# A nanobody against the repressor YtrA

A loop serine stands at the centre of this site on YtrA, a bacterial helix-turn-helix transcriptional repressor. Beside it, a valine and an isoleucine form a hydrophobic patch, flanked by charged helical surfaces.

The target sequence is: MNIIISNSSQEPIYEQIYKQIKNSIIMGEIKTGELLPSIRNLARELQISVITSKRAYEELERDGFIETVPGRGSYVSEQSAEMLKEKRMRMVEEKLFEIVSDSKMLGISLAELHQMLDLIFGEE

The starting nanobody, numbered sequentially rather than by an antibody scheme, is: QVQLQESGGGLVQAGGSLRLSCAASERDDDIDFMGWFRQGPGKEREFAAAIEWINGFTYYADSVKGRFTISRDNDKNTVYLQMNSLKPDDTAVYYCAALKLDPDNDDVEPFKWAYWGQGTQVTVSS

A model of the two together, with the target as the first chain:
């Protein structure tokens, strides 16, 4: 697990950890059912307080991304990854709807939208 | 069960220094914090300083910042409190304490300090 802490960021450290683990789960870099490091091992690895690693895991569990089993550790929840992918797809669809609506009001054709999308995907 | 033994208390003149020690009777790999509390005459026990065992992060009450330094010796299961620039208001019984984070309840608050020493008297004369 590759977590990068930025001390120059305005985000609290626990929130940086939360977002990076969440994104790794969504992108499949950490697989469903996979065991995460303990809060103590994470704290040692990142050179942070155990309170900070504990808070990040509590937020991940609250939002359904991980489950903690006493005596066994914290695991990636299978259902949260699928639910987040579905939520993100709906967000993409909503944004596309807005883009199409605005494009129609501006007189932009479907062919022009395809050209714009081709350019954006090509810049990856 | 972990037992905590303080030492190093005594009488000192204002402006002087003392070093307190607290040794744990046995290793307990689950101890996450060790620290010091103090109770002055007629006052409630109050936090003074703590150190996190894993990475050595330190925490201080505002009343002692800059004057007290907490440190640890991992090999001896011992914490130290270096007290400099002592004031009469620092007169108190100083208690060593240890905290284990509950693995079944990872709630950060409230902290529950599970183990306490019997205390050592520090008296600062004016």
């Amino acid at each position: 697990m590759n977590i990068i802490i930025s001390n120059s960021s305005q985000e609290p450290i626990y929130e940086q950890i939360y977002k990076q683990i969440k994104n790794s789960i969504i992108m499949g870099e950490i697989k469903t059912g996979e065991l995460l490091p303990s809060i103590r091992n994470l704290a040692r690895e990142l050179q942070i307080s155990v309170i900070t690693s504990k808070r990040a895991y509590e937020e991940l569990e609250r939002d359904g991304f991980i489950e903690t089993v006493p005596g066994r550790g914290s695991y990636v929840s299978e259902q949260s990854a699928e639910m987040l992918k579905e939520k993100r797809m709906r967000m993409v669809e909503e944004k596309l709807f807005e883009i199409v609506s605005d494009s129609k009001m501006l007189g932009i054709s479907l062919a022009e939208l395809h050209q714009m999308l081709d350019l954006i995907f090509g810049e990856e | 069960q972990v037992q905590l033994q303080e030492s190093g208390g005594g009488l000192v003149q204002a402006g002087g220094s003392l070093r307190l020690s607290c040794a744990a009777s046995e290793r307990d790999d689950d101890i996450d914090f060790m620290g010091w509390f103090r109770q002055g005459p007629g006052k409630e026990r109050e936090f003074a300083a703590a150190i996190e065992w894993i990475n050595g992060f330190t925490y201080y009450a505002d009343s002692v910042k800059g004057r007290f330094t907490i440190s640890r010796d991992n090999d001896k299961n011992t914490v130290y409190l270096q007290m400099n620039s002592l004031k009469p208001d620092d007169t108190a019984v100083y208690y060593c304490a240890a905290l284990k984070l509950d693995p079944d309840n990872d709630d950060v608050e409230p902290f529950k300090w599970a183990y306490w020493g019997q205390g050592t008297q520090v008296t600062v004369s004016s």

All structures and binding effects here are computed, not measured.

In the starting model, the binder's CDR2 meets the target loop from Gln47 to Ser49, CDR1 reaches target Arg40 and the Val50–Ile51 patch, and CDR3 extends toward target Lys54 and Glu58. Each trial mutates the current lead, initially this starting nanobody.

## The rim and the hydrophobic patch

Is the Asp104Asn variant predicted to bind less or more avidly than the current lead? About equally avidly, so the mutation is not kept. Binder Asp104 rests against target Pro70. The asparagine cannot be placed reliably, but the result suggests that the charge matters little at this stage.

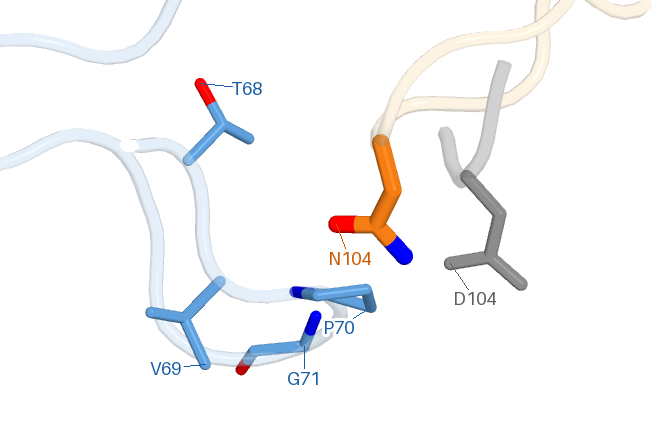
Asp104Asn is overlaid on the earlier pose near target Thr68, Val69 and Pro70, with the old side chain gray, the new one orange and target residues blue. Throughout, dashed lines are the polar contacts of just the one model drawn; some don't hold up in repeat predictions, and the text doesn't count them.

Say we put Phe33Arg, Val108Lys and Phe111Ala into the binder: gain, loss or no real change? A predicted loss. All three original side chains lie against target Ile51, and binder Phe33 also meets target Val50. The new pose is uncertain, but adding charges and removing rings plausibly suits this nonpolar patch poorly.

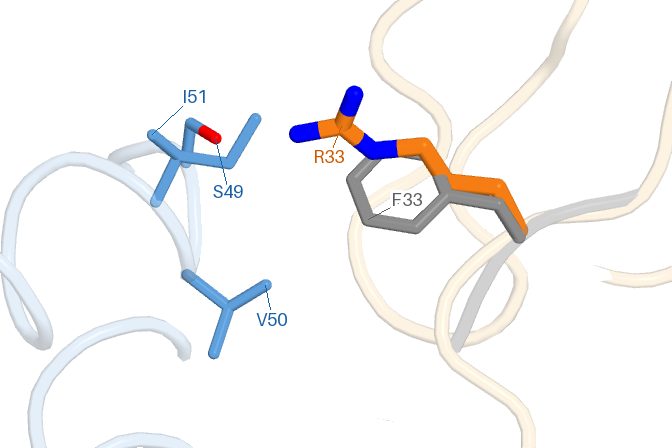
Phe33Arg is overlaid on the earlier pose beside target Ser49, Val50 and Ile51.

Would a variant with Asp32Ser, Asn55Val and Phe111Tyr bind better or worse? Worse, by prediction, and without a dependable pose. Serine cannot keep binder Asp32's salt bridge to target Arg40. Valine lacks the amide with which binder Asn55 hydrogen-bonds to target Gln47 and the backbone of Ala43 and Ile48. Either loss could matter, as could a hydroxyl near target Ile51.

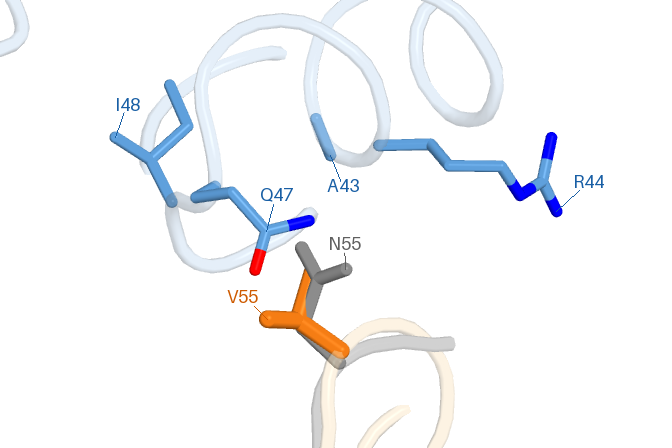
Asn55Val appears with target Ala43, Arg44, Gln47 and Ile48.

Is the Asp30Ser variant likely to gain or lose affinity? Neither: predicted affinity holds, and the current lead stays. Both side chains only graze target Arg40, so this peripheral charge probably contributes little.

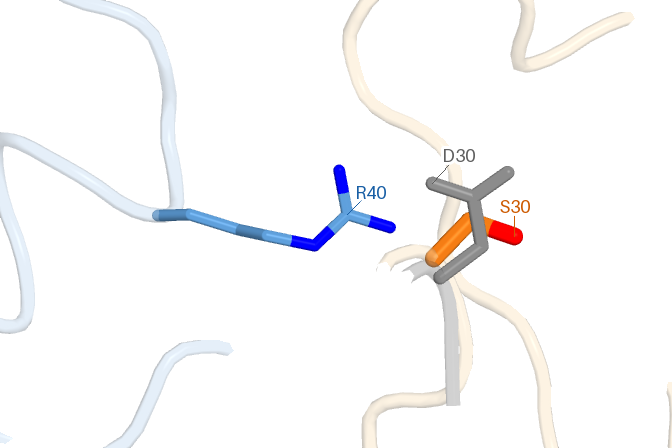
Asp30Ser is shown with target Arg40.

Are Asp106Asn, Asp107Leu and Phe111Ala together an upgrade or a downgrade? A sideways move in predicted binding, and not adopted. Binder Asp106 lies against target Lys54 and Glu58, binder Asp107 sits near that same glutamate, and binder Phe111 touches target Ile51. Relief of repulsion might offset lost packing, but the variant's contacts are unresolved.

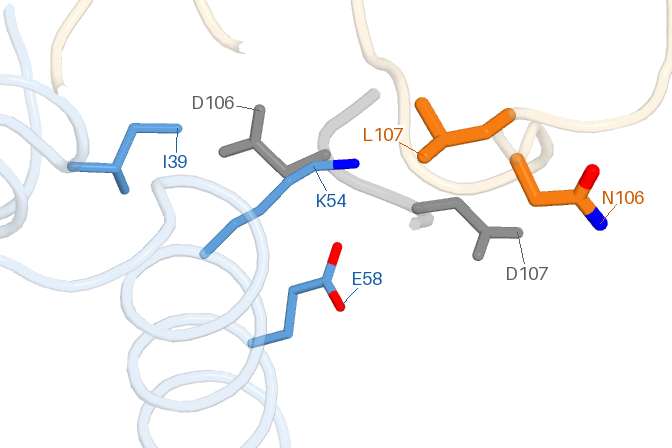
Asp106Asn and Asp107Leu are overlaid on the earlier pose near target Ile39, Lys54 and Glu58.

## The serine loop and the neighbouring arginines

Do Asp32Tyr, Ile54Trp and Asp106His leave binding unchanged? No, predicted binding goes down. The binder gives up acids near target Arg40 and Lys54, while a bulky ring replaces the isoleucine lying against target Arg40 and Arg44. Lost attraction and crowding are both plausible, with no trustworthy pose to separate them.

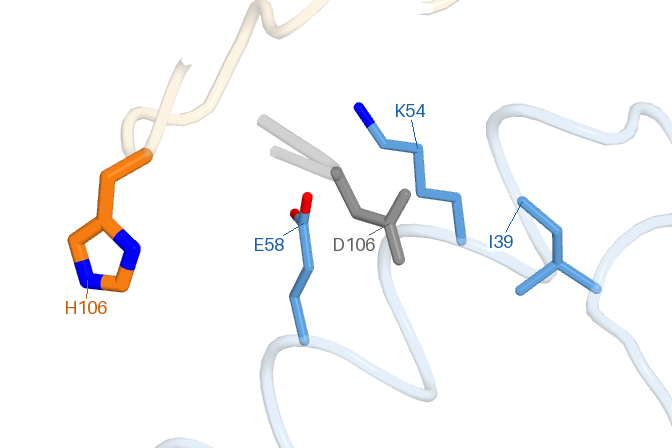
Asp106His is overlaid on the earlier pose beside target Ile39, Lys54 and Glu58.

Does a variant with Ile54Glu, Asn55Tyr and Leu101Glu bind less or more avidly? Less avidly, the prediction says, though its placement is unclear. An acid near target Arg40 and Arg44 looks attractive. Any benefit may be outweighed by losing binder Asn55's hydrogen bonds and binder Leu101's nonpolar contact with target Val50.

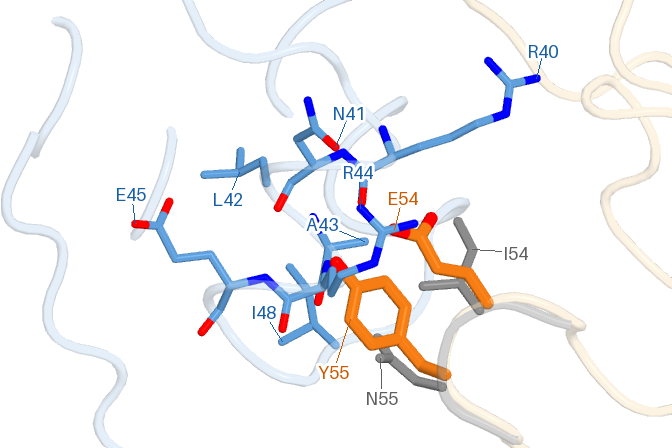
Asn55Tyr and Ile54Glu are overlaid on the earlier pose near target Arg40, Ala43, Arg44 and Ile48.

Say we introduce Glu52Asn alone: gain, loss or no real change? A computed loss. Binder Glu52 fits against target Ser49 and Val50, hydrogen-bonding to the serine and to the valine's backbone. Asparagine has no settled position in the model, but being shorter and neutral, it probably cannot reproduce those bonds.

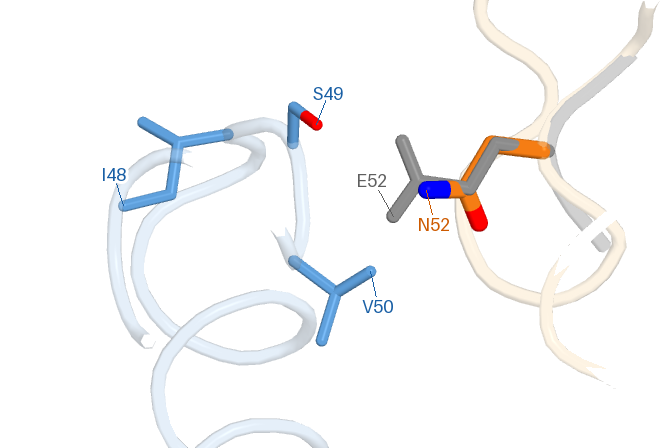
Glu52Asn is overlaid on the earlier pose with target Ile48, Ser49 and Val50.

## CDR3 and the charged helix

Would a variant with Phe33Ile, Pro103Arg and Ala114Ser bind the target better or worse than the current lead? Better, by prediction, and this variant becomes the current lead. Where proline made no lasting contact, binder Arg103 forms a salt bridge with target Glu61, lies against target Tyr57 and Thr68, and hydrogen-bonds to that threonine. Binder Ile33 still touches target Ile51 but no longer Val50, and binder position 114 stays unengaged. The arginine is the likeliest contributor, although it is not tested alone.

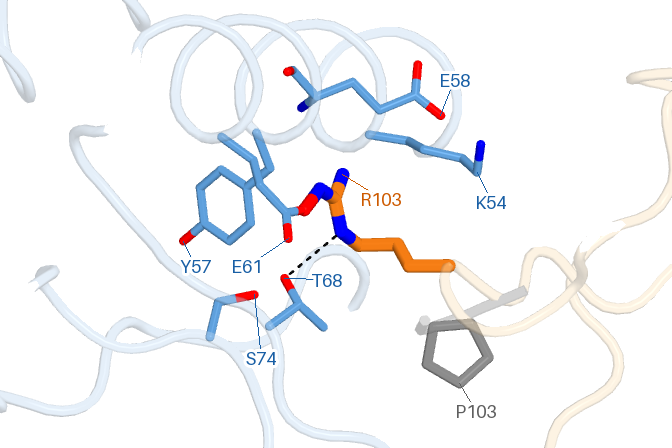
Pro103Arg appears near target Tyr57, Glu61 and Thr68, with the old binder overlaid on the new pose.

Is a variant with Leu99Ala, Lys100Glu and Pro110Asn likely to gain or lose affinity? It is predicted to gain, and all three mutations carry forward. None of the original residues holds the target steadily, and of the replacements only Glu100 brushes target Arg40. Elsewhere, binder Asp102 gains a backbone hydrogen bond to target Lys54, and binder Asp106 gains a salt bridge to that lysine. Target Ile51 now meets binder Asp106 and loses binder Ile33. CDR3 may be settling differently.

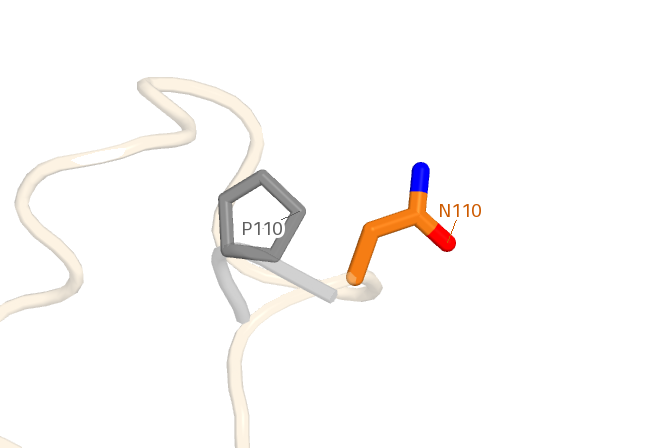
Pro110Asn is shown with the old binder overlaid on the new pose and no target residue close enough to draw.

Is Lys112Glu an upgrade or a downgrade? A predicted upgrade, and it joins the current lead. Neither side chain keeps contact with the target, but binder Asp104 gains a backbone hydrogen bond to target Glu58. The effect seems indirect, perhaps through loop shape or overall charge.

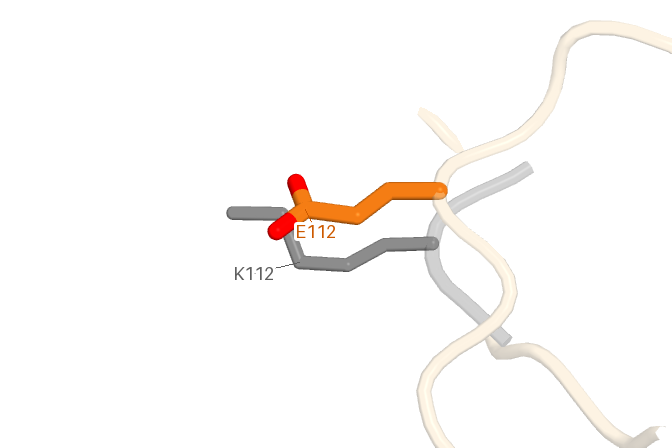
Lys112Glu is shown with no target residue near enough to draw.

## Across the CDR2 and CDR3 surfaces

Do Glu52Tyr, Asp102Gln and Arg103Asn leave binding unchanged? No, predicted binding falls sharply, and no reliable pose emerges. The mutations replace the binder's hydrogen-bonding partners for target Ser49, Val50 and Lys54, and remove the charge paired with target Glu61. Disturbing both loops at once may explain the size of the drop.

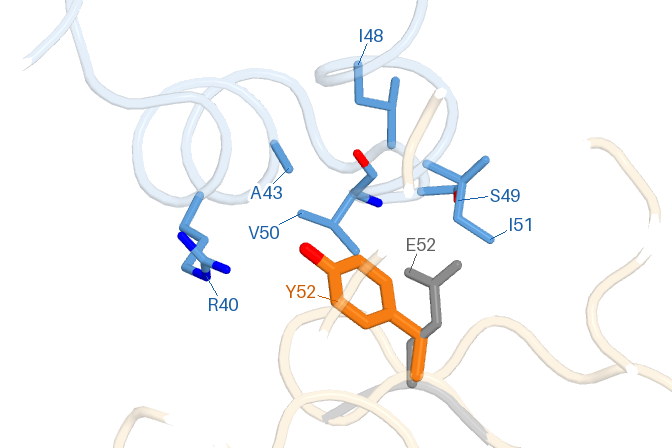
Glu52Tyr is overlaid on the earlier pose near target Ile48, Ser49, Val50 and Ile51.

With Ile54Phe, Leu101Met and Asp106Phe, does the nanobody bind less or more avidly? Far less avidly, as modelled. In the current lead, binder Leu101 nestles against target Ile39, Val50 and Lys54, and binder Asp106 forms salt bridges with target Lys54 and Arg55. Phenylalanine cannot supply those bridges, and the other mutations may disturb packing, although the new contacts are uncertain.

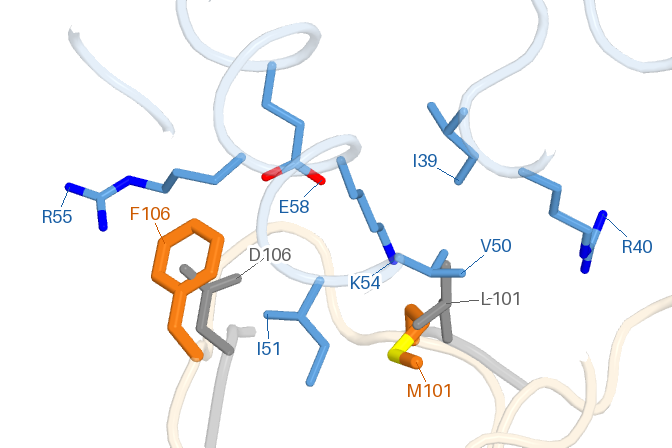
Leu101Met and Asp106Phe appear with target Ile39, Val50, Ile51, Lys54 and Arg55.

Say we make Arg103Asp, Glu112Lys and Ser114Ala: gain, loss or no real change? A predicted loss. Binder Asp103 only skims target Lys54 and Glu58, without arginine's bridge to target Glu61. The two reversions make no steady contact, but one undoes the favourable Lys112Glu, so Arg103Asp cannot take all the blame. Binder Asp104 also loses its backbone bond to target Glu58, and binder Glu52 its packing against target Val50.

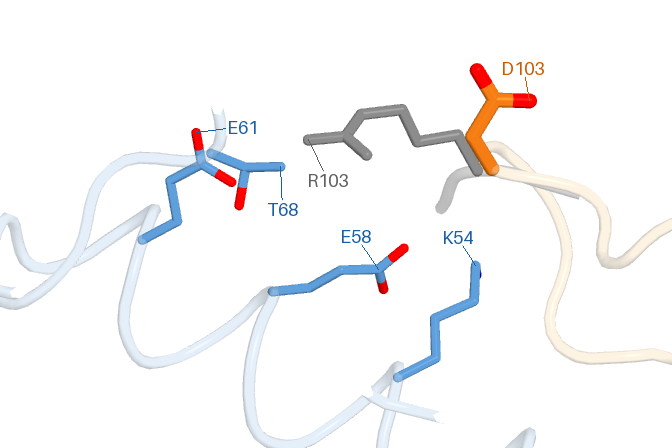
Arg103Asp is shown with target Lys54, Glu58, Glu61 and Thr68.

Would the Phe57Trp variant bind better or worse? Far worse, by prediction. Binder Phe57 covers target Gln47, Ile48 and Ser49, whereas tryptophan meets only the last two. Binder Asn55 also loses its hydrogen bond to target Gln47, suggesting that the larger ring unsettles a close fit.

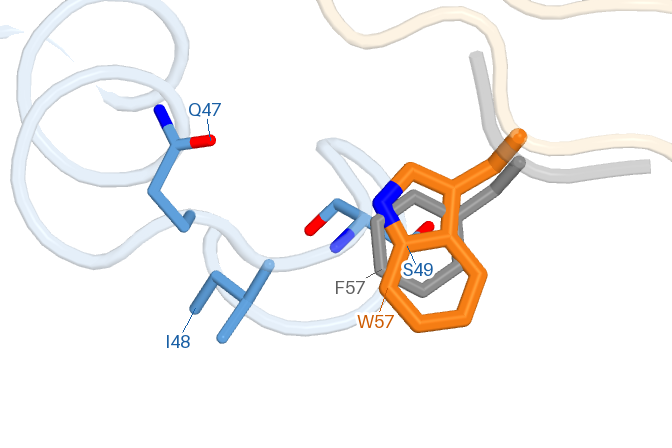
Phe57Trp appears beside target Gln47, Ile48 and Ser49.

Is the Asp102Arg variant likely to gain or lose affinity? It is expected to lose a great deal. The backbone bond to target Lys54 survives, but binder Glu52 stops packing against target Val50, and binder Asp104 loses its bond to target Glu58. A positive charge in this stretch, which runs past target Lys54, may shift CDR3.

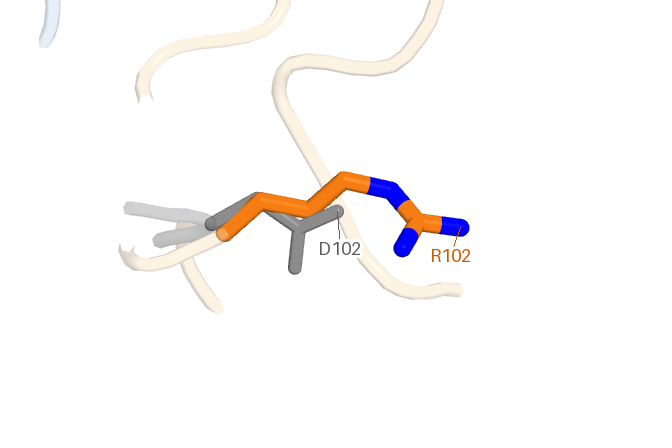
Asp102Arg is shown with no target residue within drawing range.

Are Ile54Tyr, Asn55Phe and Asn105Asp an upgrade or a downgrade? A large predicted downgrade, with no clear pose. Rings replace the compact binder residues that lie against target Arg40 and Arg44 and hydrogen-bond to the target loop. These seem likelier causes than the change at binder Asn105, which scarcely reaches target Lys54.

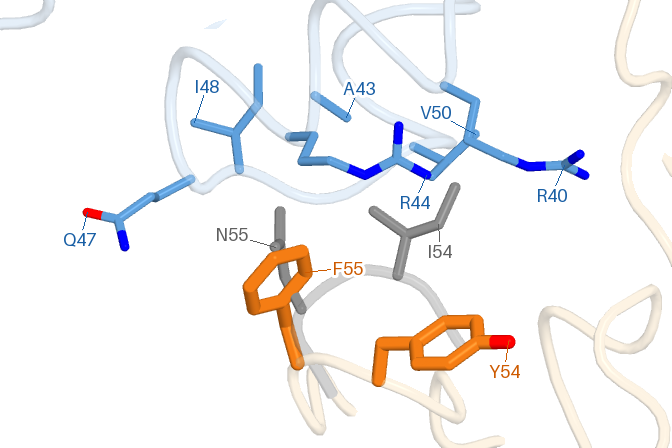
Asn55Phe and Ile54Tyr appear with target Arg40, Ala43, Arg44, Gln47 and Ile48.

Does Asn110Leu leave binding unchanged? No, computed binding goes down. Neither residue steadily touches the target, yet hydrogen bonds vanish between binder Asn55 and target Gln47, and between binder Asp104 and target Glu58. Asparagine may support the loop's shape, but direct contacts do not explain the result.

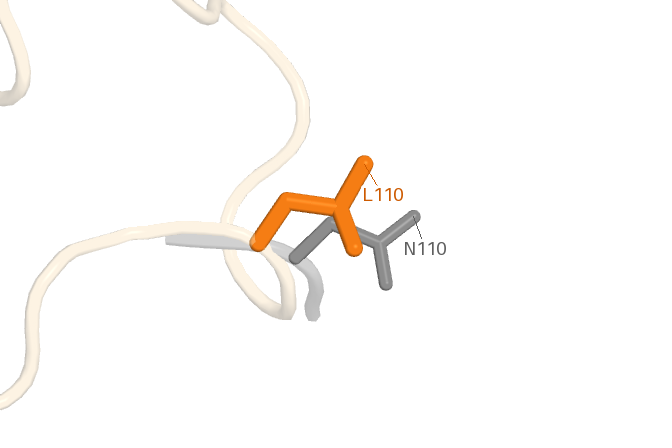
Asn110Leu is shown with no target residue close enough to include.

## The whole interface

The best design carries Phe33Ile, Leu99Ala, Lys100Glu, Pro103Arg, Pro110Asn, Lys112Glu and Ala114Ser. It is predicted to bind far better than the starting nanobody, and its interface is modelled with moderate confidence.

Its sequence is: QVQLQESGGGLVQAGGSLRLSCAASERDDDIDIMGWFRQGPGKEREFAAAIEWINGFTYYADSVKGRFTISRDNDKNTVYLQMNSLKPDDTAVYYCAAAELDRDNDDVENFEWSYWGQGTQVTVSS

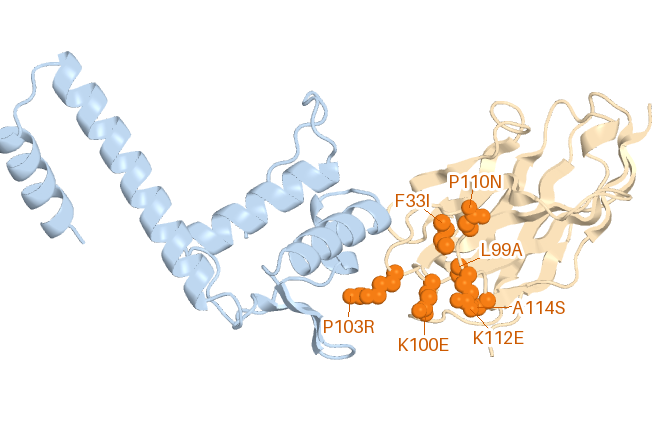
The final complex shows the target in pale blue and the binder in pale orange, with side chains that differ from the start as orange spheres.

At the target's serine loop, the predictions favor a close CDR2 fit: a long acid at binder position 52, a compact hydrophobic side chain at 54, a small amide at 55 and phenylalanine at 57. Single mutations support positions 52 and 57, while the evidence for 54 and 55 comes from combinations. Binder Tyr59, never mutated, also hydrogen-bonds to target Ser49.

Along the helices, they favor nonpolar packing bordered by matched charges, again judging from combined mutations. Binder Leu101 and Phe111 cover the hydrophobic patch, though the latter may be dispensable. Binder Asp32 pairs with target Arg40, binder Asp106 with target Lys54 and Arg55, and binder Arg103 with target Glu61. Single mutations also favor binder Asp102, Asn110 and Glu112, whose side chains probably act indirectly.

The predictions argue against bulkier rings in CDR2, new charges on the hydrophobic patch, leucine at binder position 110, and positive side chains at binder positions 102 and 112.